User: The target is an XRE family transcriptional regulator: MPIRVTLDRMLLERRMSLTELCDRVGITMANLSILKTGKAKAVRFSTLEALCRELGCQPGDLLSFDDDDEEDSRDAPR

The starting antibody Fv, with each chain numbered sequentially, is: VH: QVQLQESGPGLVKPSETLSLTCTVSGGSINNKDVFWTWIRQSPGKGLEWIGHIIVSGVTDYNPSLKSRLTISIDTSKTQFSLKLSSVTAADTAIYYCVRIRLAAIREIWGQGTMVTVSS VL: DIQMTQSPSSLSASVGDRVTITCQASQDIGDVLNWYQQKPGKAPKLLIYDADDLQTGVPSRFSGSGSGTDFTFTISSLQPEDIATYFCQHHVEPPPAFGGGTKVEIK

Here is the predicted structure of the unmutated complex.
């Protein structure tokens, strides 16, 4: 099960666009999209800190361990 | 397996409120990172995102529909819903409910329900 | 809002042909673009997510490429079961938007 960097819920809750986050953190859309799509294999703590500062959140709001893929491929919850 | 099923009236009169419910079976709706989504498809506009809701109750709506639109979630019934007020013929479409994680890895679509707006 | 321009709107090809469909975004969307297949009477089915990643169970003859504003979807060898309408879709930020679709038919 992949550990993911996920921005989408916090972007929604803060009513912030991905473009605005790029500007505030000072990174390109290409680099930030890797984090949004979950393709990132790693994230620097400095990047994580900048994201948390601009989104007003904790690292645990941006990181997940994703069990949901198993529900997509299985019968009803146990 | 998680399944989604749309339900509601197939015919709605102009100026009335279109109301649809999506029932989620085979799973829960408690994952905080799932976006419970409505999408419609019409010959005139093709596929159009309507809006979505997350389990905390936070919503986002297509600006073109926002003034007429309410999306709600009921975790105890494992359902989420759509209300679109003041409908016109332009709202005639197939309406889909969709379970989306915004990383877009595993999407689950309902079969769709046709809603016709006609006198 | 970000618009997606998809071309062509329709095409007809023979079994075994290479088919190419393109989408252009009105601004940089990184790789945050999906490709869907829709057969008549069915909901759209996600084939390719985030520009170039195949969804589980999707045949390897389907592929995607591109980043930024220009994206390509390819069927390397068209099969009879690939008759469908194909859509691109960005999901970089709300509102997500779909391309106009490409109807693919067999000659």
């Amino acid at each position: 099960m992949p550990i993911r960097v996920t921005l989408d819920r916090m972007l929604l809750e803060r009513r912030m666009s991905l473009t605005e986050l790029c500007d505030r953190v000072g990174i390109t859309m290409a680099n930030l999209s890797i984090l949004k799509t979950g393709k990132a294999k790693a994230v620097r703590f400095s990047t994580l800190e900048a994201l948390c500062r601009e989104l007003g959140c904790q690292p645990g709001d941006l990181l997940s361990f994703d069990d949901d893929d198993e529900e997509d491929s299985r019968d009803a919850p146990r | 397996q998680v399944q989604l099923q749309e339900s509601g009236p197939g015919l709605v009169k102009p100026s009335e409120t279109l109301s649809l419910t999506c029932t989620v079976s085979g799973g829960s709706i408690n994952n905080k990172d799932v976006f419970w989504t409505w999408i419609r498809q019409s010959p005139g506009k093709g596929l159009e995102w309507i809006g979505h809701i997350i389990v905390s109750g936070v919503t986002d709506y297509n600006p073109s529909l926002k003034s007429r639109l309410t999306i709600s979630i009921d975790t105890s019934k494992t359902q989420f819903s759509l209300k679109l007020s003041s409908v016109t013929a332009a709202d005639t479409a197939i309406y889909y409910c969709v379970r989306i994680r915004l990383a877009a890895i595993r999407e689950i679509w309902g079969q769709g329900t046709m809603v016709t707006v006609s006198s | 809002d970000i618009q997606m321009t998809q071309s062509p709107s329709s095409l007809s090809a023979s079994v075994g042909d290479r088919v190419t469909i393109t989408c252009q975004a009105s601004q940089d969307i990184g790789d945050v673009l999906n490709w869907y297949q829709q057969k008549p009477g069915k909901a759209p089915k996600l084939l390719i997510y985030d520009a170039d990643d195949l969804q589980t169970g999707v045949p390897s003859r389907f592929s995607g490429s591109g980043s930024g504003t220009d994206f390509t979807f390819t069927i390397s060898s068209l099969q009879p079961e690939d008759i469908a309408t194909y859509f691109c879709q960005h999901h970089v930020e709300p509102p997500p938007a779909f391309g106009g679709g490409t109807k693919v038919e067999i000659k």

All structures and substitution effects discussed here come from a structure prediction model, not from measurement.

What does heavy I54→T + light D31→Y do?

Model: It is predicted to be tolerated, and the starting design remains the current lead. In CDR-H2, heavy I54 rests against target R9 and L12, whereas the smaller threonine only grazes L12. In CDR-L1, tyrosine gives up the salt bridge from light D31 to target K39, but lies against I34 and K39 and hydrogen-bonds to S33 through its backbone. Gains and losses may cancel.

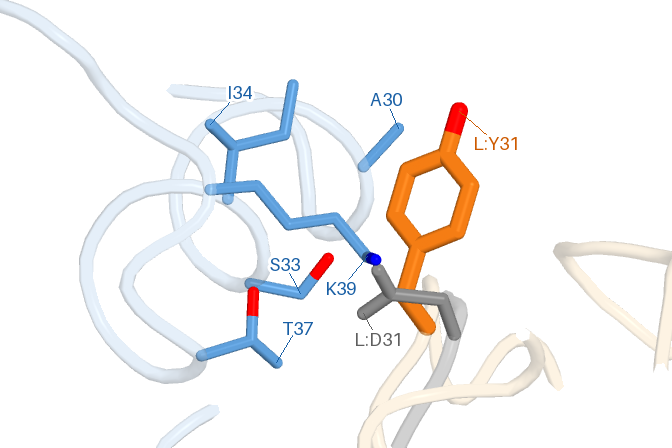
Light D31→Y beside target S33, I34 and K39, with the old side chain gray, the new one orange and target residues blue. Each close-up shows one of several predicted models, with close polar atoms joined by dashes; the text follows the consensus of the predictions, so the two can differ.

User: What about heavy D33→G + light D31→G?

Model: This design scores below the current lead. Heavy D33, in CDR-H1, loses its salt bridge to target R9, and heavy K32 and I54 also leave that arginine. Light G31 merely brushes target S33 and T37, with no link to K39. Glycine offers neither charge nor bulk, so either substitution could be responsible.

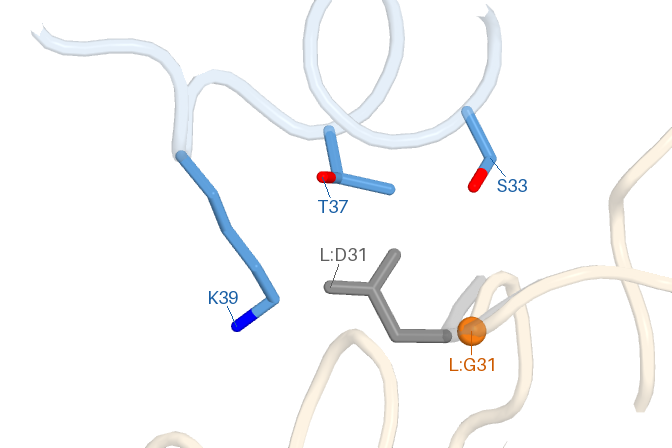
Light D31→G with target S33, T37 and K39.

User: And heavy T59→V + light D28→V?

Model: The predicted standing is unchanged, so the current lead stays. Heavy position 59 hydrogen-bonds to target R15 through its backbone, which valine does just as threonine did. Light V28 sits against target M29, as the aspartate did. Neither contact appears to need a polar side chain.

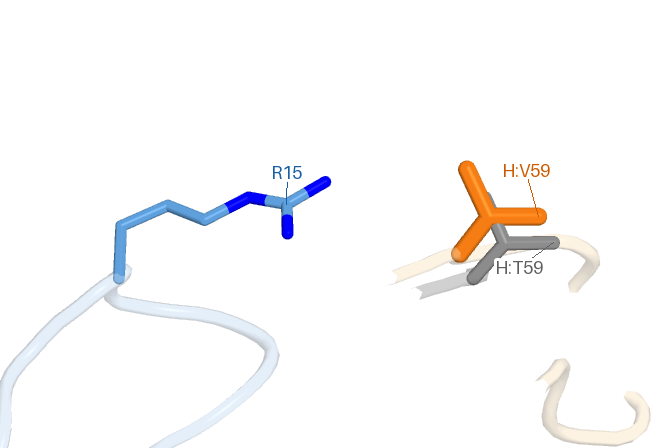
Heavy T59→V with target R15.

User: How does heavy G26→L + light D53→W fare?

Model: It scores level with the current lead and is not kept. Heavy position 26 has no lasting target contact with either residue. In CDR-L2, tryptophan replaces the salt bridge from light D53 to target K39 with packing against that lysine. Light D31 and D52 also pair with K39, which may make this charge dispensable.

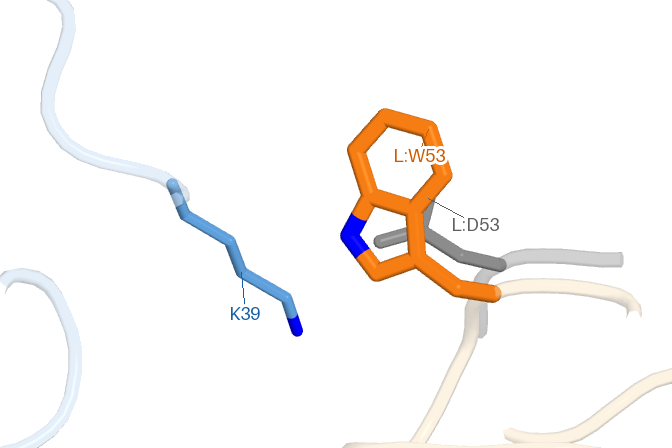
Light D53→W with target K39.

User: What happens with heavy D60→P + heavy L102→H?

Model: The pair is predicted to be damaging. Proline still touches target L12 but cannot make the aspartate's salt bridge to R15, and the backbone hydrogen bond from heavy T59 to R15 goes too. In CDR-H3, histidine contacts target D8 much as leucine did. The lost hold on R15 is a plausible cause, though the histidine may contribute.

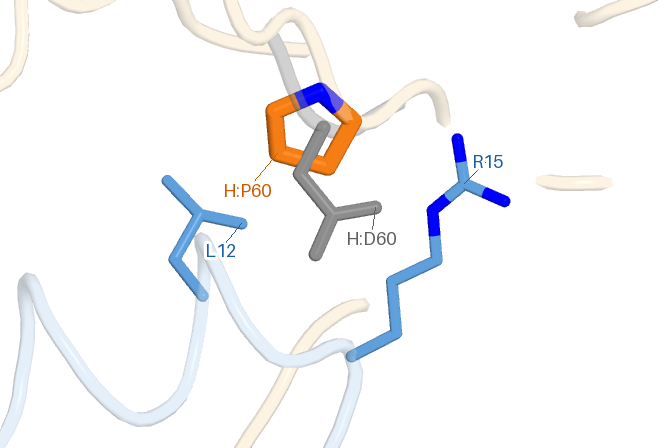
Heavy D60→P with target L12 and R15.

User: What about heavy I105→R + heavy R106→E?

Model: These substitutions are predicted to be tolerated, without displacing the current lead. Heavy position 105 trades packing on target R4 for a hydrogen bond to the backbone of T37, while heavy A103 picks up R4 and T6. Heavy position 106 loses its contact with target D69. This stretch of CDR-H3 seems able to redistribute its contacts.

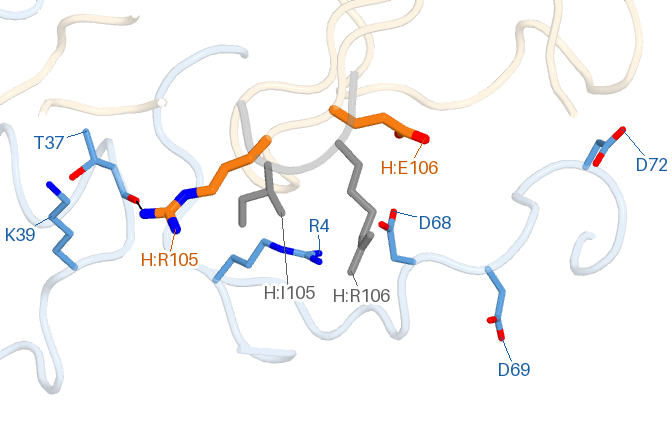
Heavy I105→R + heavy R106→E with target R4, T37 and D69.

User: And heavy I54→F + heavy I108→V?

Model: This design scores far below the current lead. The model cannot place it reliably on the target, so there are no new contacts to interpret. Heavy I54 fitted against target R9 and L12, while heavy I108 made no regular contact. A phenyl ring may be too bulky where the smaller threonine was accepted, but an indirect effect of the valine cannot be excluded.

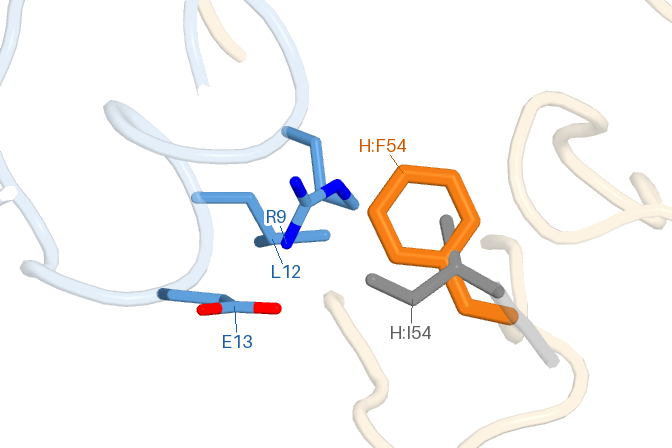
Heavy I54→F with target R9, L12 and E13.

User: What does heavy K32→R do?

Model: It is expected to give a stronger binder, and becomes the current lead. Both side chains lie against target R9 despite sharing its positive charge. Arginine adds a hydrogen bond to the backbone of target G60, and its longer reach and broad guanidinium group probably account for the gain.

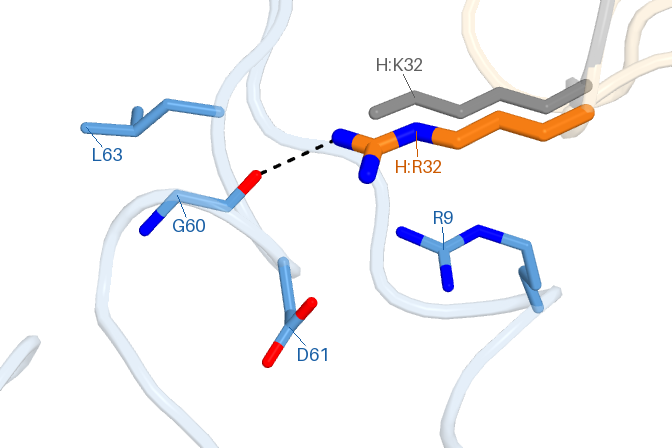
Heavy K32→R with target R9, G60 and D61.

User: What about heavy R32→D?

Model: It is predicted to be severely damaging. An acid might seem a natural partner for target R9, but the short aspartate hardly reaches it and loses the bond to G60. The binder shifts, breaking the salt bridges from heavy D33 to target R9 and from heavy D60 to target R15. Reach and hydrogen bonding apparently matter more here than avoiding a like charge.

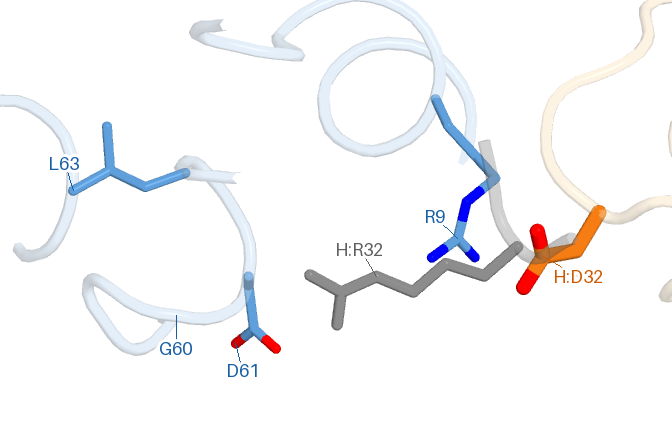
Heavy R32→D with target R9, G60 and D61.

User: How does light D31→Y + light V92→A fare?

Model: It scores above the current lead and takes its place. Tyrosine again swaps the salt bridge to target K39 for packing on I34 and K39, with a backbone hydrogen bond to S33. In CDR-L3, alanine gives up valine's packing on target L18 and M29, only skimming L18 and K36. The tyrosine appeared earlier in a neutral pair on a different background, so neither substitution can take sole credit.

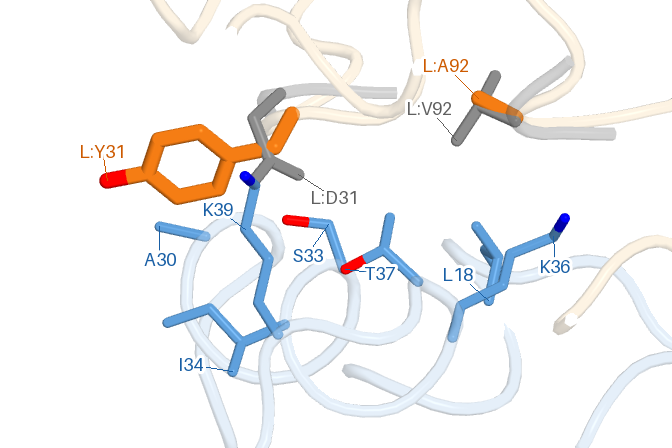
Light D31→Y + light V92→A with target L18, S33, I34, K36 and K39.

User: And heavy R99→Q + light V32→I?

Model: The prediction hardly moves, and neither is carried forward. Heavy position 99 has no consistent target contact before or after. Light I32 keeps valine's contact with target S33 but loses K36, as light H91 loses a hydrogen bond to K36. New contacts with target R4 and D66 may compensate.

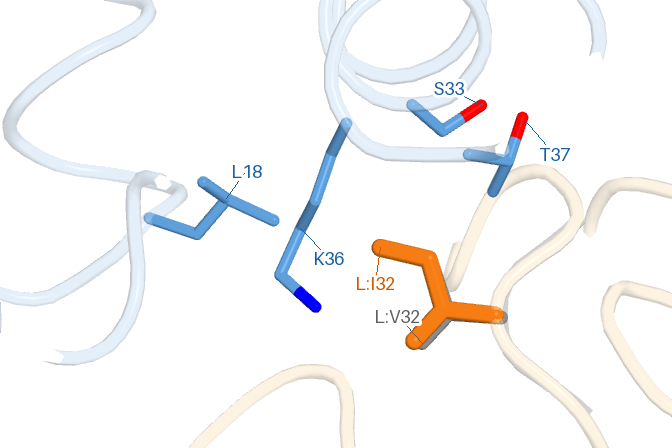
Light V32→I with target S33 and K36.

User: What does heavy D33→N do?

Model: The result is expected to be a weaker binder. Asparagine still hydrogen-bonds to target R9 and also touches T6, but it cannot form the salt bridge. Since the two side chains are nearly the same shape, this points to the negative charge, consistent with the earlier glycine design.

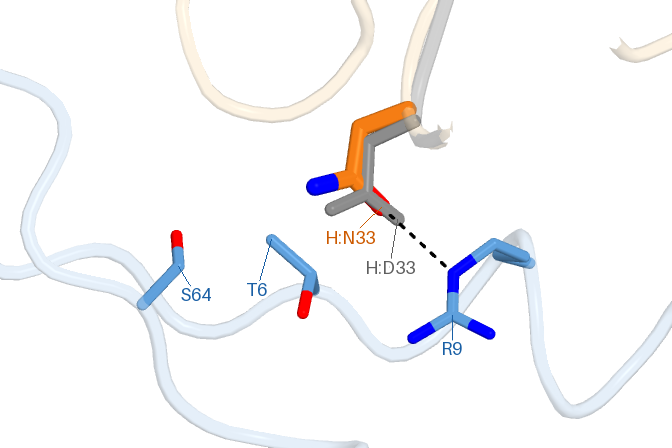
Heavy D33→N with target T6 and R9.

User: What about heavy R32→Y + light E93→S?

Model: This design falls far below the current lead in score. Tyrosine still lies against target R9, but loses the bond to G60 and the salt bridge that heavy R32 now makes with target D61. Serine scarcely touches target S17, whereas light E93 packed on S17 and L18 and hydrogen-bonded to T19 and the L18 and T19 backbone. The binder shifts, and heavy D33 loses its salt bridge to target R9. Losses in either chain could explain the drop.

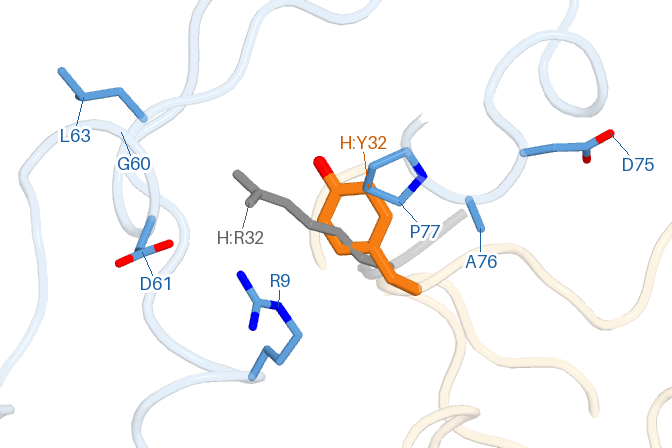
Heavy R32→Y with target R9, G60 and D61.

User: And heavy S56→A + heavy R106→K?

Model: Both together are predicted to be tolerated, leaving the current lead in place. Heavy S56 had only a glancing contact with target E13, and alanine has none. Heavy R106 forms salt bridges with target E71 and D72, which lysine does not maintain. Those pairings with the target's acidic tail seem to add little.

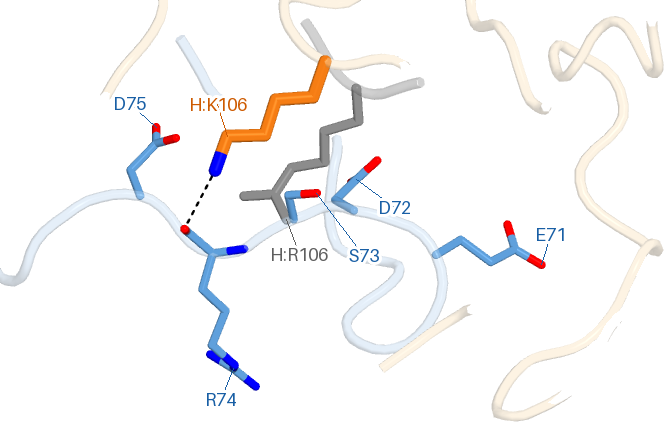
Heavy R106→K with target E71 and D72.

User: How does heavy T59→A + heavy R106→E fare?

Model: It scores about the same as the current lead, which is retained. Alanine preserves the backbone hydrogen bond to target R15. Glutamate loses the salt bridges to target E71 and D72 and puts a like charge near D72. That even a charge reversal is accepted suggests heavy position 106 carries little of the interface.

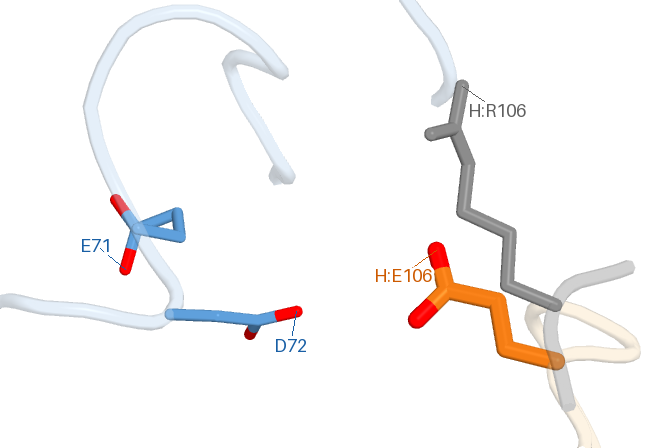
Heavy R106→E with target E71 and D72.

User: What happens with heavy V58→Y + light D28→Y?

Model: They are predicted to be neutral and are not adopted. Heavy Y58 extends valine's contact with target L12 to E13, and light Y28 reaches target A30 as well as M29. However, the binder shifts, with heavy F35 leaving target L12 and heavy D60 losing its salt bridge to R15. The added surface may simply offset those losses.

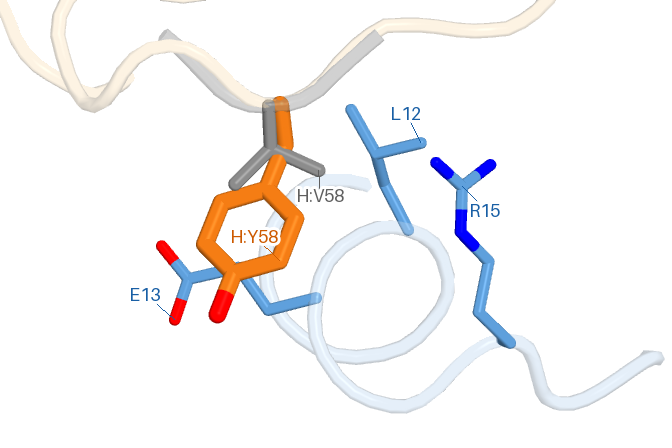
Heavy V58→Y with target L12, E13 and R15.

User: What about heavy R32→K + heavy D33→N?

Model: A weaker binder is expected. Lysine stays against target R9 but lacks arginine's links to G60 and D61, while asparagine reduces the R9 salt bridge to a hydrogen bond. This agrees with the single substitutions, which favored arginine and aspartate at these positions.

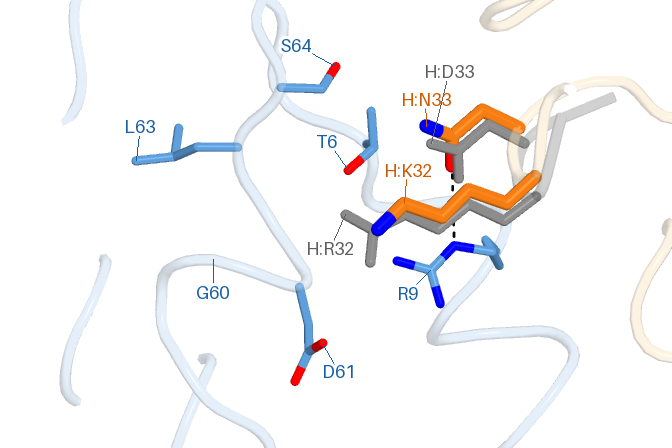
Heavy R32→K + heavy D33→N with target R9, G60 and D61.

User: And heavy N31→H + light D50→G?

Model: The pair is predicted to be advantageous and becomes the current lead. Heavy N31 had no stable target contact, whereas histidine packs against and hydrogen-bonds to target D66. Light G50 keeps the backbone hydrogen bond to target K39 but sheds aspartate's packing on T37 and K39 and its bond to the G38 backbone. Heavy D33 and F35 gain packing on target R9, while light Y31 leaves K39. The new D66 contact is an appealing explanation, but neither substitution is tested alone.

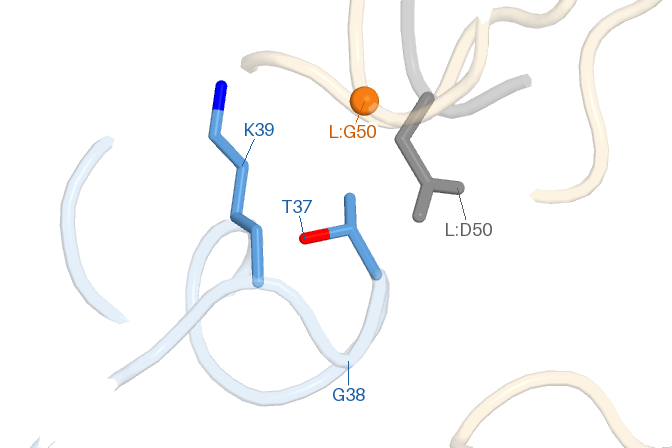
Light D50→G with target T37, G38 and K39.

User: Which design is best overall?

Model: The one carrying heavy N31→H + heavy K32→R + light D31→Y + light D50→G + light V92→A. It scores far above the starting design, with a confidently modelled interface. Its sequence is: VH: QVQLQESGPGLVKPSETLSLTCTVSGGSINHRDVFWTWIRQSPGKGLEWIGHIIVSGVTDYNPSLKSRLTISIDTSKTQFSLKLSSVTAADTAIYYCVRIRLAAIREIWGQGTMVTVSS VL: DIQMTQSPSSLSASVGDRVTITCQASQDIGYVLNWYQQKPGKAPKLLIYGADDLQTGVPSRFSGSGSGTDFTFTISSLQPEDIATYFCQHHAEPPPAFGGGTKVEIK

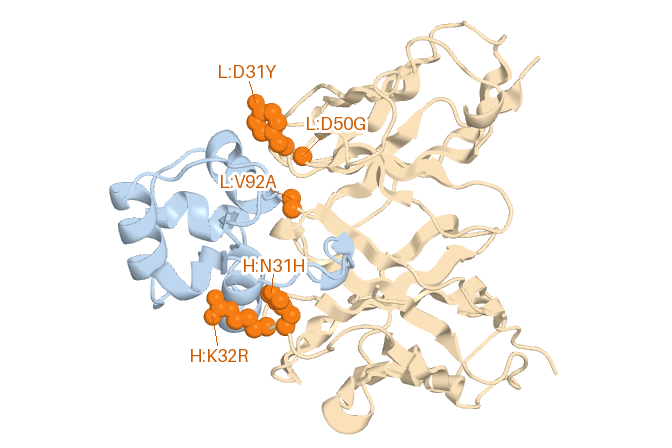
The final complex, with the target pale blue, the binder pale orange and side chains that differ from the start as orange spheres.

User: What does this target want from a binder?

Model: The predictions most clearly favor an arginine followed by an aspartate in CDR-H1. Heavy R32 lies along target R9 and reaches G60 and D61, while heavy D33 supplies the negative charge that pairs with R9. Heavy F35, I54 and V58 form a hydrophobic patch around target L12, and heavy D60 and the backbone of heavy position 59 hold target R15.

Favored with less certainty, since they arrive in pairs, are histidine at heavy 31 facing target D66, tyrosine at light 31 against target I34, and small residues at light 50 and 92. Light E93 looks worth keeping for its hydrogen bonds to target L18 and T19. The side chains at heavy 59 and 106 and light 28 appear free to vary.

The predictions argue against replacing heavy R32, especially with a short acid, and against removing the charge of heavy D33. Phenylalanine at heavy 54, proline at heavy 60 and serine at light 93 also warrant caution, though each appears only alongside another substitution.